# Computed mutations in a minibinder against a cyanobacterial nucleotidyltransferase domain

The target is a nucleotidyltransferase domain-containing protein from Synechococcales, and the sequence used here may be only one domain of it. Enzymes of this family transfer nucleotide groups onto their substrates.

Target sequence: MAPLDPHHAVLRRQWAAEVRQLEQRRLQLLSAAAEAAGCLRRRWPCLKEVWLFGSVLESKRFRRHSDIDLAVEGLAPADQSEAMGLVEQVLDRNLETAGEPGCSIDLVRLEDLDPHWRQRIRQRALQLA

The binder is a minibinder of 79 residues.

Starting binder sequence: MSESLEEEVEKLMREFKKEFERDGGLPVAAYEELREKVKFFLSEVRKRPDNVSPKTALAIIRLYIEDFLERYREAAARQ

This is the structural model for those sequences.
Amino acid sequence: MAPLDPHHAVLRRQWAAEVRQLEQRRLQLLSAAAEAAGCLRRRWPCLKEVWLFGSVLESKRFRRHSDIDLAVEGLAPADQSEAMGLVEQVLDRNLETAGEPGCSIDLVRLEDLDPHWRQRIRQRALQLA
Amino acid sequence: MSESLEEEVEKLMREFKKEFERDGGLPVAAYEELREKVKFFLSEVRKRPDNVSPKTALAIIRLYIEDFLERYREAAARQ
Repeated sequence: MAPLDPHHAVLRRQWAAEVRQLEQRRLQLLSAAAEAAGCLRRRWPCLKEVWLFGSVLESKRFRRHSDIDLAVEGLAPADQSEAMGLVEQVLDRNLETAGEPGCSIDLVRLEDLDPHWRQRIRQRALQLA
Repeated sequence: MSESLEEEVEKLMREFKKEFERDGGLPVAAYEELREKVKFFLSEVRKRPDNVSPKTALAIIRLYIEDFLERYREAAARQ
């Protein structure tokens, strides 16, 4: 066996059982968010952009009860409730299949945000569609 | 798409491994953990292949790898 790496203690903390379980949930939510973005694009083909942002992108910020935060461009205000419901259905289906508790979502229209917040989302977010 | 998603992921993993090796490299255990997590994500994506494009899956994997490497480097710096 090679000598222990000087970062061995760091790796053990990161892979502690609780950390491993939480990380698995984060990966499942990333997968479910990707599916939700695809579903949104199929329902509203005129959508220009779908972005994922927030704590799910950062293991240090992510918690078991963290929301899934999505931002879209090209969604009419009248469609926002239906779009939110579609995302909720996708997440609920995926989490139920995995035996995981539900997750709250937040869906915002980029057009409703001031330019400062729009820029922050695009700089720190992941584009899914 | 001439290659499978899995093949493209392996290329990406090798690219990041090479990049990190310039800075001293990842321990074998850390690299294997990263590979395990990426494989788990791919298994989740395969459950719904019609809804998740390979391009989107690769973007998520790239972000995940970058987040993983950043966490490792930050933890290492605090030691």

The structures are modeled, and every statement about binding rests on a predicted interface score, not on a measurement. Whether any of these designs binds in reality is unknown.

The site is mostly helical. Target residues Glu23, Gln24, Arg26, Leu27, Gln28, Leu30, Ser31, Ala34 and Glu35 line one face, with Arg42 and Leu57 nearby. Leu126 and Leu128 add a greasy strand edge, and Ser59 and Lys60 lie in a loop. The binder covers this surface with its second and third helices and the loop between them. Binder Phe40, Phe41, Ile60 and Leu63 supply nonpolar contacts, while Arg48, Asp67, Arg71 and Glu74 pair with target charges.

1. The first mutant carries Glu44Thr and Phe68Tyr. Its predicted affinity stands far below that of the parent sequence, which is kept. Glu44, on helix 2, lies against target Gln28; Phe68, on helix 3, has no steady contact with the target. The mutant's modeled placement is too uncertain for its new contacts to be read. Threonine is shorter than glutamate and may cover Gln28 less well, but the two mutations are not separated.

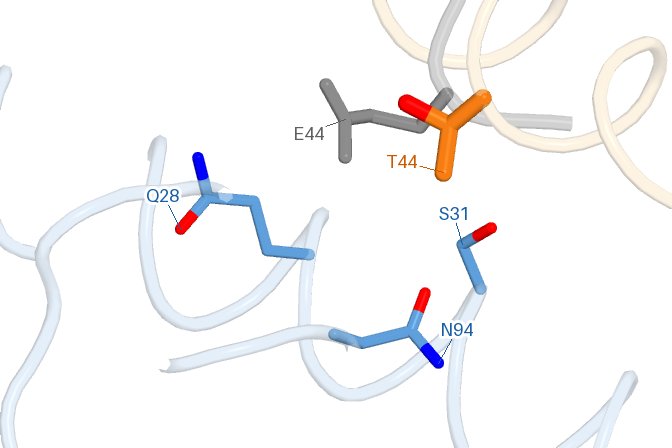
Close-up of Glu44Thr, with the old side chain in gray, the new one in orange and target residues Gln28, Ser31 and Asn94 in blue. These views use one predicted model apiece and draw its polar contacts as dashes; some don't hold up in repeat predictions, and the text doesn't count them.

2. The next mutant carries Ile60Trp alone. The modeled complex suggests that this mutation, versus the parent sequence, loosens binding to the target by a large margin, so isoleucine stays. Ile60 sits on helix 3 against target Leu30, Leu126 and Leu128, an entirely nonpolar setting. Tryptophan is nonpolar enough for such a place but much larger, and its bulk may be what the pocket cannot take. No reliable pose is available to confirm this.

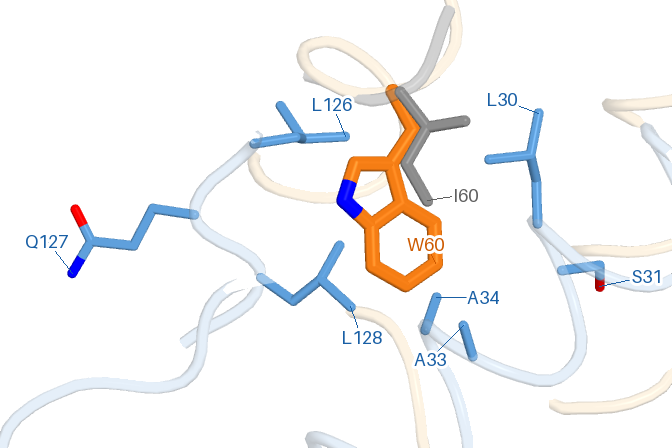
Close-up of Ile60Trp laid onto the earlier design's pose, with target residues Leu30, Leu126 and Leu128 among those drawn.

3. Phe40Ile is a single mutation on helix 2. Its predicted effect on binding is strongly negative, and the parent sequence remains as it was. Phe40 rests on target Gln24, Leu27 and Gln28, where its flat aromatic ring covers both the leucine and the glutamine side chains. Isoleucine is also nonpolar but smaller and lacks the ring, so it probably covers less of this surface. The mutant's own contacts cannot be modeled with confidence.

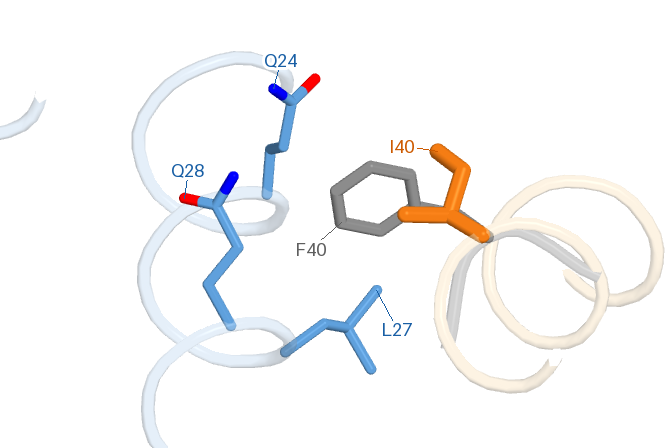
Close-up of Phe40Ile laid onto the earlier design's pose, with target residues Gln24, Leu27 and Gln28.

4. This mutant combines Ala30Gly with Ile60Leu. For the pair, the predicted strength of binding shrinks greatly relative to the parent sequence, which is retained. Ala30, on helix 2, makes no steady target contact, whereas Ile60 again faces Leu30, Leu126 and Leu128. Leucine matches isoleucine in size and greasiness, so neither property explains the loss. Glycine may loosen the helix, but the model gives no dependable pose, and the share of each mutation stays open.

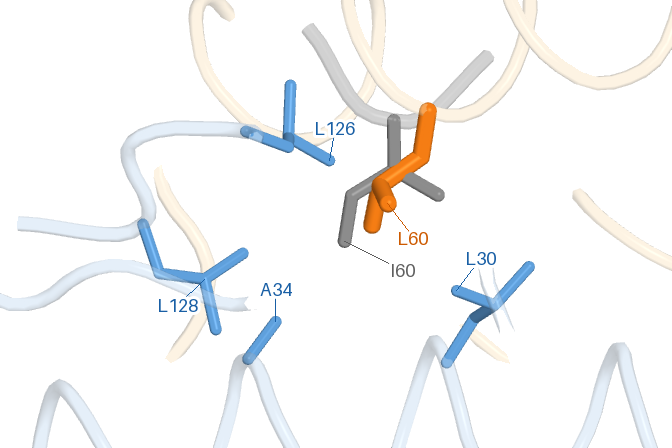
Close-up of Ile60Leu, with target residues Leu30, Ala34, Leu126 and Leu128.

5. Asp50Arg and Thr56Ala come together here. Predicted affinity after the two mutations stands about level with that of the parent sequence, so neither is carried forward. Asp50, in the loop, only grazes target Arg42, and arginine finds no steady partner. Thr56, at helix 3, packs on Ala34 and Leu128 and hydrogen-bonds to the backbone of Leu128. Alanine cannot make that side-chain bond and instead meets target Asp106. The binder adopts a different pose, so the two contact sets are not directly comparable.

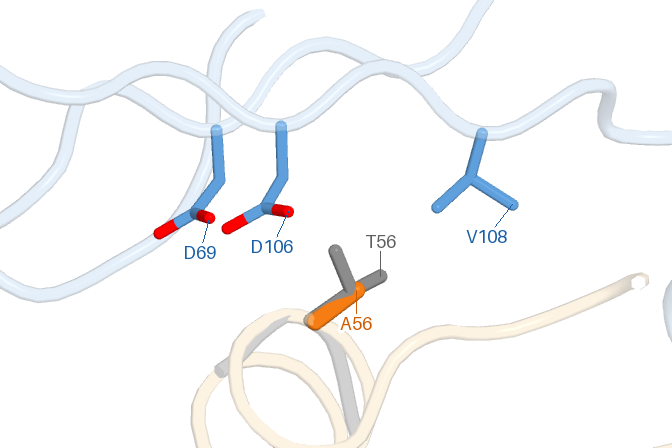
Close-up of Thr56Ala, with the old binder laid onto the new pose and target residues Asp69, Asp106 and Val108.

6. Pro49Lys is a single mutation in the loop after helix 2. The modeled complex suggests that it tightens binding to the target greatly versus the parent sequence, and Lys49 becomes part of the new parent. Neither proline nor lysine makes a steady target contact, so direct contacts do not explain the gain. Lysine does bring a positive charge and removes proline's rigid ring, either of which might act indirectly.

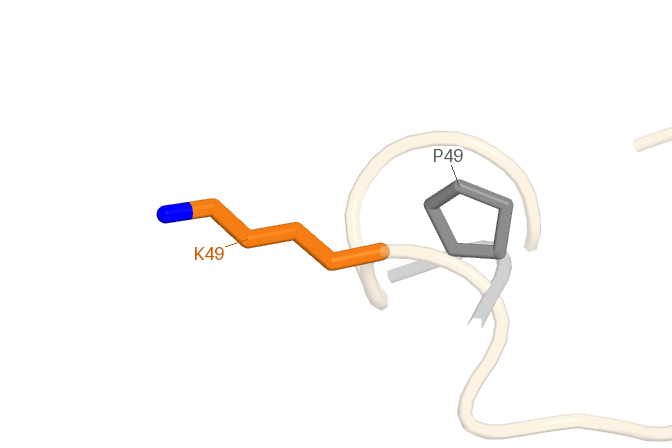
Close-up of Pro49Lys, where no target residue is close enough to be drawn.

7. Asp67Ile alters one residue on helix 3. Its predicted effect on binding is strongly negative, and aspartate is kept. In the parent sequence, Asp67 forms a salt bridge with target Arg26 and hydrogen bonds to both the side chain and the backbone of Ser59. Isoleucine has neither charge nor hydrogen-bonding groups in its side chain, so it can replace none of these, which probably accounts for the loss. The mutant itself has no trustworthy pose.

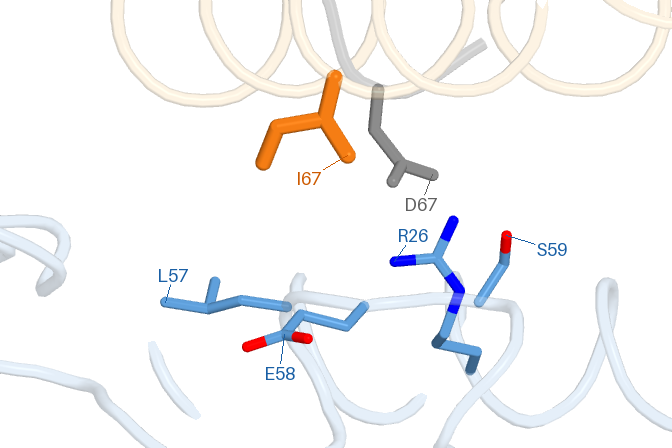
Close-up of Asp67Ile, with target residues Arg26, Leu57, Glu58 and Ser59.

8. Val45Ile and Asp67Thr are made together. For this mutant, the predicted strength of binding shrinks by a wide margin, and the parent sequence stands. Val45, on helix 2, makes only marginal contact with target Ser31. Asp67 holds Arg26 and Ser59 as before. Threonine can still hydrogen-bond but has no charge to offer Arg26, a likely weakness. The new contacts are not confidently modeled, and Val45Ile may contribute.

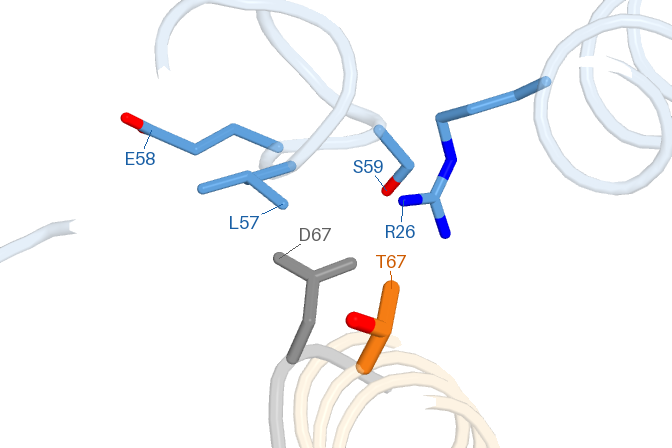
Close-up of Asp67Thr, with target residues Arg26, Leu57, Glu58 and Ser59.

9. This mutant pairs Ala29Glu with Tyr64Met. Its predicted affinity stands plainly above that of the parent sequence, and both mutations are carried forward. Position 29, on helix 2, has no steady target contact before or after. On helix 3, Tyr64 hydrogen-bonds to target Glu23 and packs on Glu23, Arg26 and Leu27; Met64 packs only on Leu27. Elsewhere, Lys37 gains a salt bridge with Glu23, while Arg71 loses its own and no longer sits near the like-charged Arg26. This exchange of charge contacts may help, but neither mutation can be credited separately.

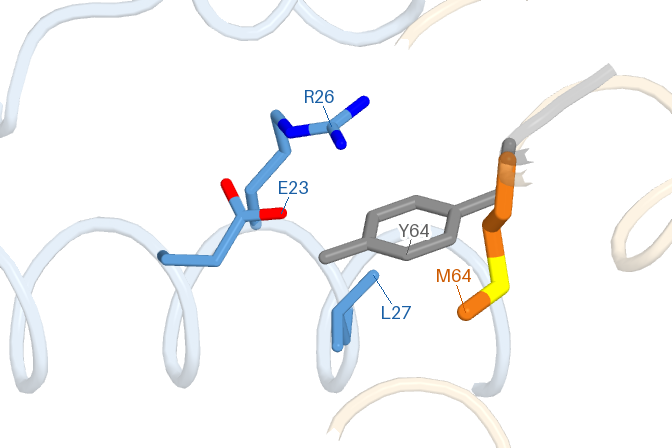
Close-up of Tyr64Met, with target residues Glu23, Arg26 and Leu27.

10. Val52Ile changes one loop residue. The modeled complex suggests that, versus the parent sequence, it leaves binding to the target about the same, and valine is kept. Val52 packs on target Ala34 and Glu35. The slightly larger isoleucine keeps both contacts and adds Ser31. The extra contact appears to bring little, perhaps because the two side chains are so alike.

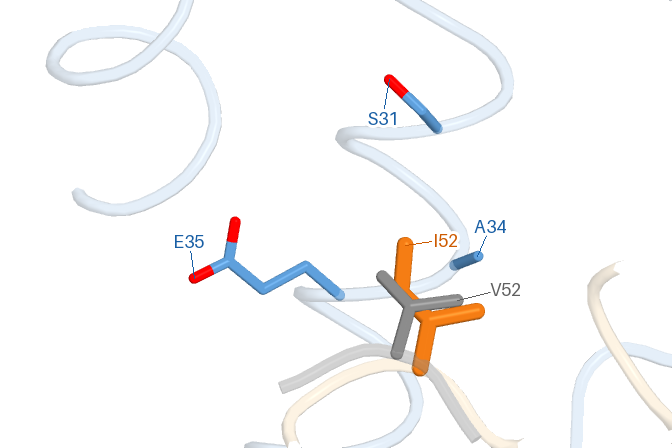
Close-up of Val52Ile, with target residues Ser31, Ala34 and Glu35.

11. Asp50Thr and Met64Gln are combined. The predicted effect on binding is strongly negative, and the parent sequence is unchanged. Met64 packs on target Leu27; Gln64 instead hydrogen-bonds to Arg26 and packs on Leu30. In the loop, Thr50 gains packing on Glu35, but neighboring Asn51 loses its hydrogen bond to that same residue. A polar amide may suit this leucine-rich surface less well than methionine, though the loop change could matter as much.

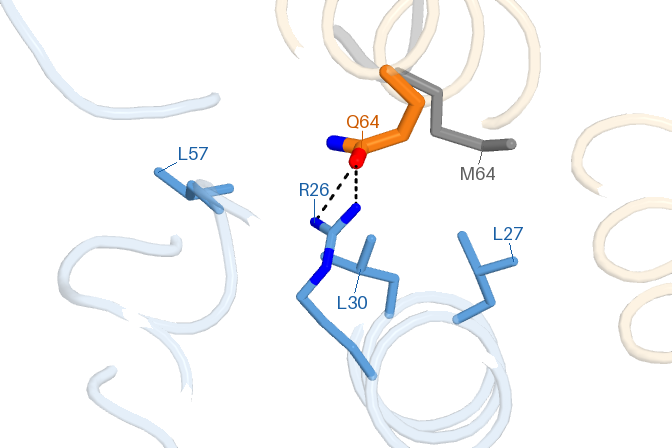
Close-up of Met64Gln, with target residues Arg26, Leu27, Leu30 and Leu57.

12. Asp67Ala is tested on its own. For this mutant, the predicted strength of binding shrinks plainly, and aspartate remains in the parent sequence. Asp67 bridges to target Arg26, packs on Glu58 and hydrogen-bonds to Ser59 through both that residue's side chain and its backbone. Alanine keeps no steady contact at all. The lost charge pairing and hydrogen bonds are the likely reason.

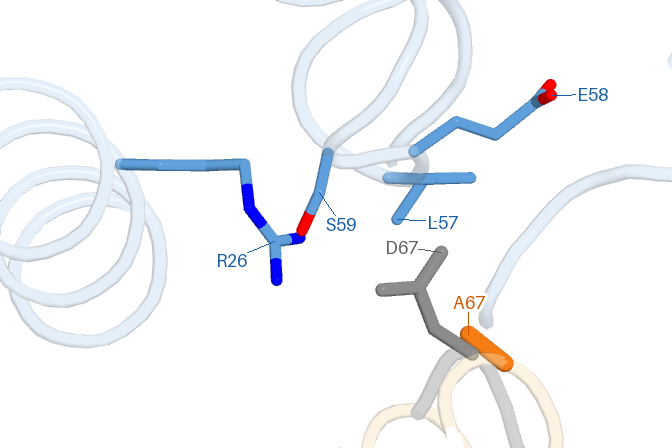
Close-up of Asp67Ala, with target residues Arg26, Leu57, Glu58 and Ser59.

13. Met64Trp is a single mutation on helix 3. Its predicted affinity stands far below that of the parent sequence, so methionine is kept. Met64 lies on target Leu27, a contact that suits a slim, nonpolar side chain. Tryptophan is also largely nonpolar but far bulkier and more rigid, and may not fit. Its placement is too poorly defined to show which contacts change.

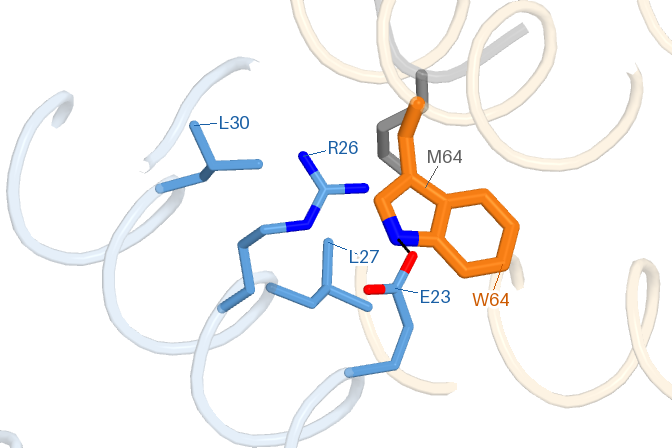
Close-up of Met64Trp, with target residues Glu23, Arg26, Leu27 and Leu30.

14. Glu36Tyr and Asp50Thr form the next mutant. The modeled complex suggests that the pair, versus the parent sequence, plainly loosens binding to the target, and neither is adopted. On helix 2, Tyr36 gains a hydrogen bond to target Gln24, and Arg71 now packs on Lys60. Against this, Arg48 no longer packs on Ser31, and Asn51 loses its hydrogen bond to Glu35. Thr50 makes only a faint contact with Arg42. The losses around the loop may outweigh the gains, but the two mutations are not separated.

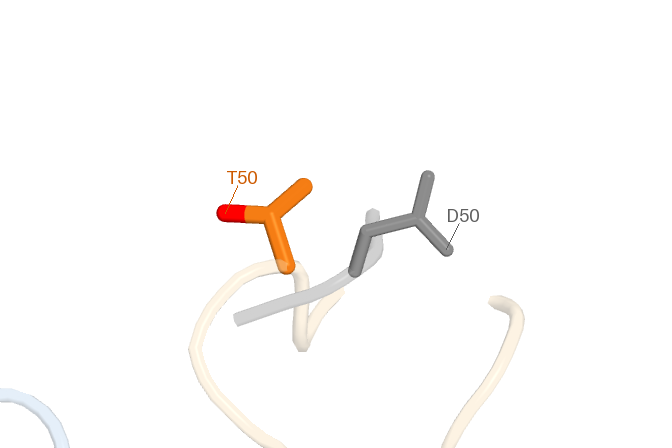
Close-up of Asp50Thr, where no target residue is close enough to be drawn.

15. Arg48His and Asp67Phe are introduced together. Their predicted effect on binding is strongly negative, and the parent sequence holds. His48, on helix 2, keeps hydrogen bonds to target Ser31 and Asn94 and adds one to Glu35, but the salt bridge with Glu35 is gone. Phe67 still packs on Glu58 yet loses Arg26 and Ser59. New hydrogen bonds, from the backbones of Glu44 and Val45 to Ser31 and from Asn51 to Arg42, do not compensate. Phenylalanine's lack of charge is a likely part of the cause.

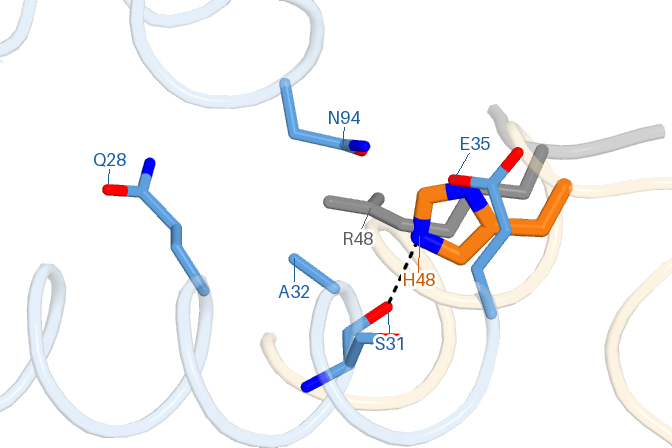
Close-up of Arg48His, with target residues Gln28, Ser31, Ala32, Glu35 and Asn94.

16. Phe40Leu and Arg48Phe both fall on helix 2. For this mutant, the predicted strength of binding shrinks greatly, and the parent sequence is kept. Phe40 covers target Gln24, Leu27 and Gln28, and leucine offers no ring to do so. Arg48 pairs with Glu35 and hydrogen-bonds to Ser31 and Asn94, none of which a phenylalanine side chain can do. Either change could be harmful; the model supplies no firm pose to divide the blame.

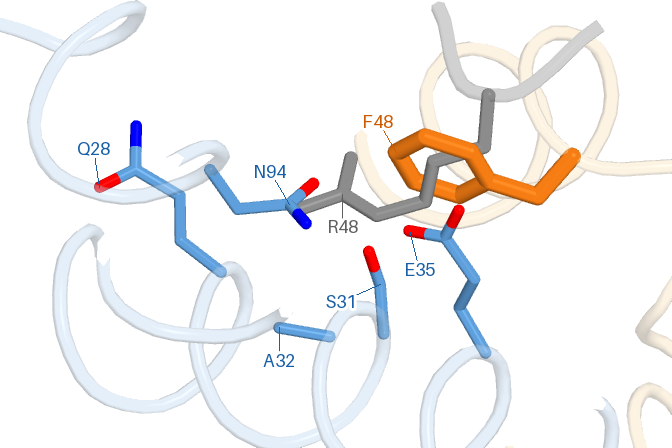
Close-up of Arg48Phe, with target residues Gln28, Ser31, Ala32, Glu35 and Asn94.

17. Phe41Tyr adds a single hydroxyl group on helix 2. Predicted affinity after this mutation stands far below that of the parent sequence, and phenylalanine stays. Both side chains pack on target Leu30 and Ser31, so the listed contacts do not explain the drop. The added polarity may be unwelcome beside Leu30, but that is only a guess.

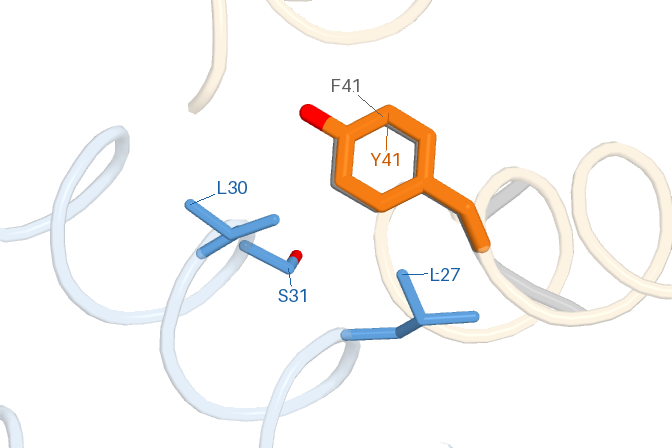
Close-up of Phe41Tyr, with target residues Leu27, Leu30 and Ser31.

The best design overall is therefore the starting sequence with Pro49Lys, Ala29Glu and Tyr64Met. It is predicted to bind far better than the start, and its modeled interface is confident.

Final binder sequence: MSESLEEEVEKLMREFKKEFERDGGLPVEAYEELREKVKFFLSEVRKRKDNVSPKTALAIIRLMIEDFLERYREAAARQ

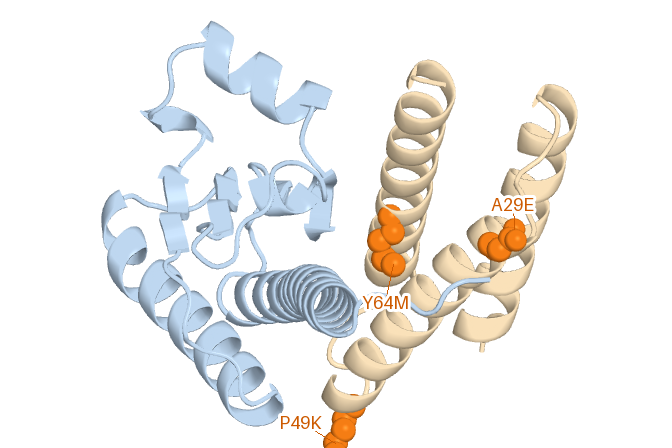
The whole final complex, with the target in pale blue, the binder in pale orange and the side chains that differ from the start as orange spheres.

What this target wants from a binder, as far as the predictions go, is a nonpolar core framed by well-placed charges. On helix 2, they favor phenylalanine at position 40, over target Leu27 and its glutamine neighbors, and at position 41, beside Leu30. Isoleucine at 40 and tyrosine at 41 each fail alone. On helix 3, isoleucine at 60 suits the Leu30, Leu126 and Leu128 patch; tryptophan there is disfavored, while leucine was seen only alongside another mutation. Methionine at 64 sits well on Leu27, tryptophan does not, and glutamine remains doubtful because it came with a loop change.

The clearest charge requirement is aspartate at 67, facing Arg26 and Ser59. Alanine and isoleucine each lose predicted affinity alone, and threonine and phenylalanine do so in pairs. Arginine at 48, facing Glu35, Ser31 and Asn94, also looks valuable, though both replacements came with a second mutation. In the loop, lysine at 49 is favored without a contact to explain it, and valine or isoleucine serves about equally at 52. Threonine at 50 is best treated with caution: both mutants carrying it lose the hydrogen bond from Asn51 to Glu35, but each has another change. Overall, the predictions advise against removing the acid at 67, shrinking the ring at 40, or forcing tryptophan into the leucine-lined positions.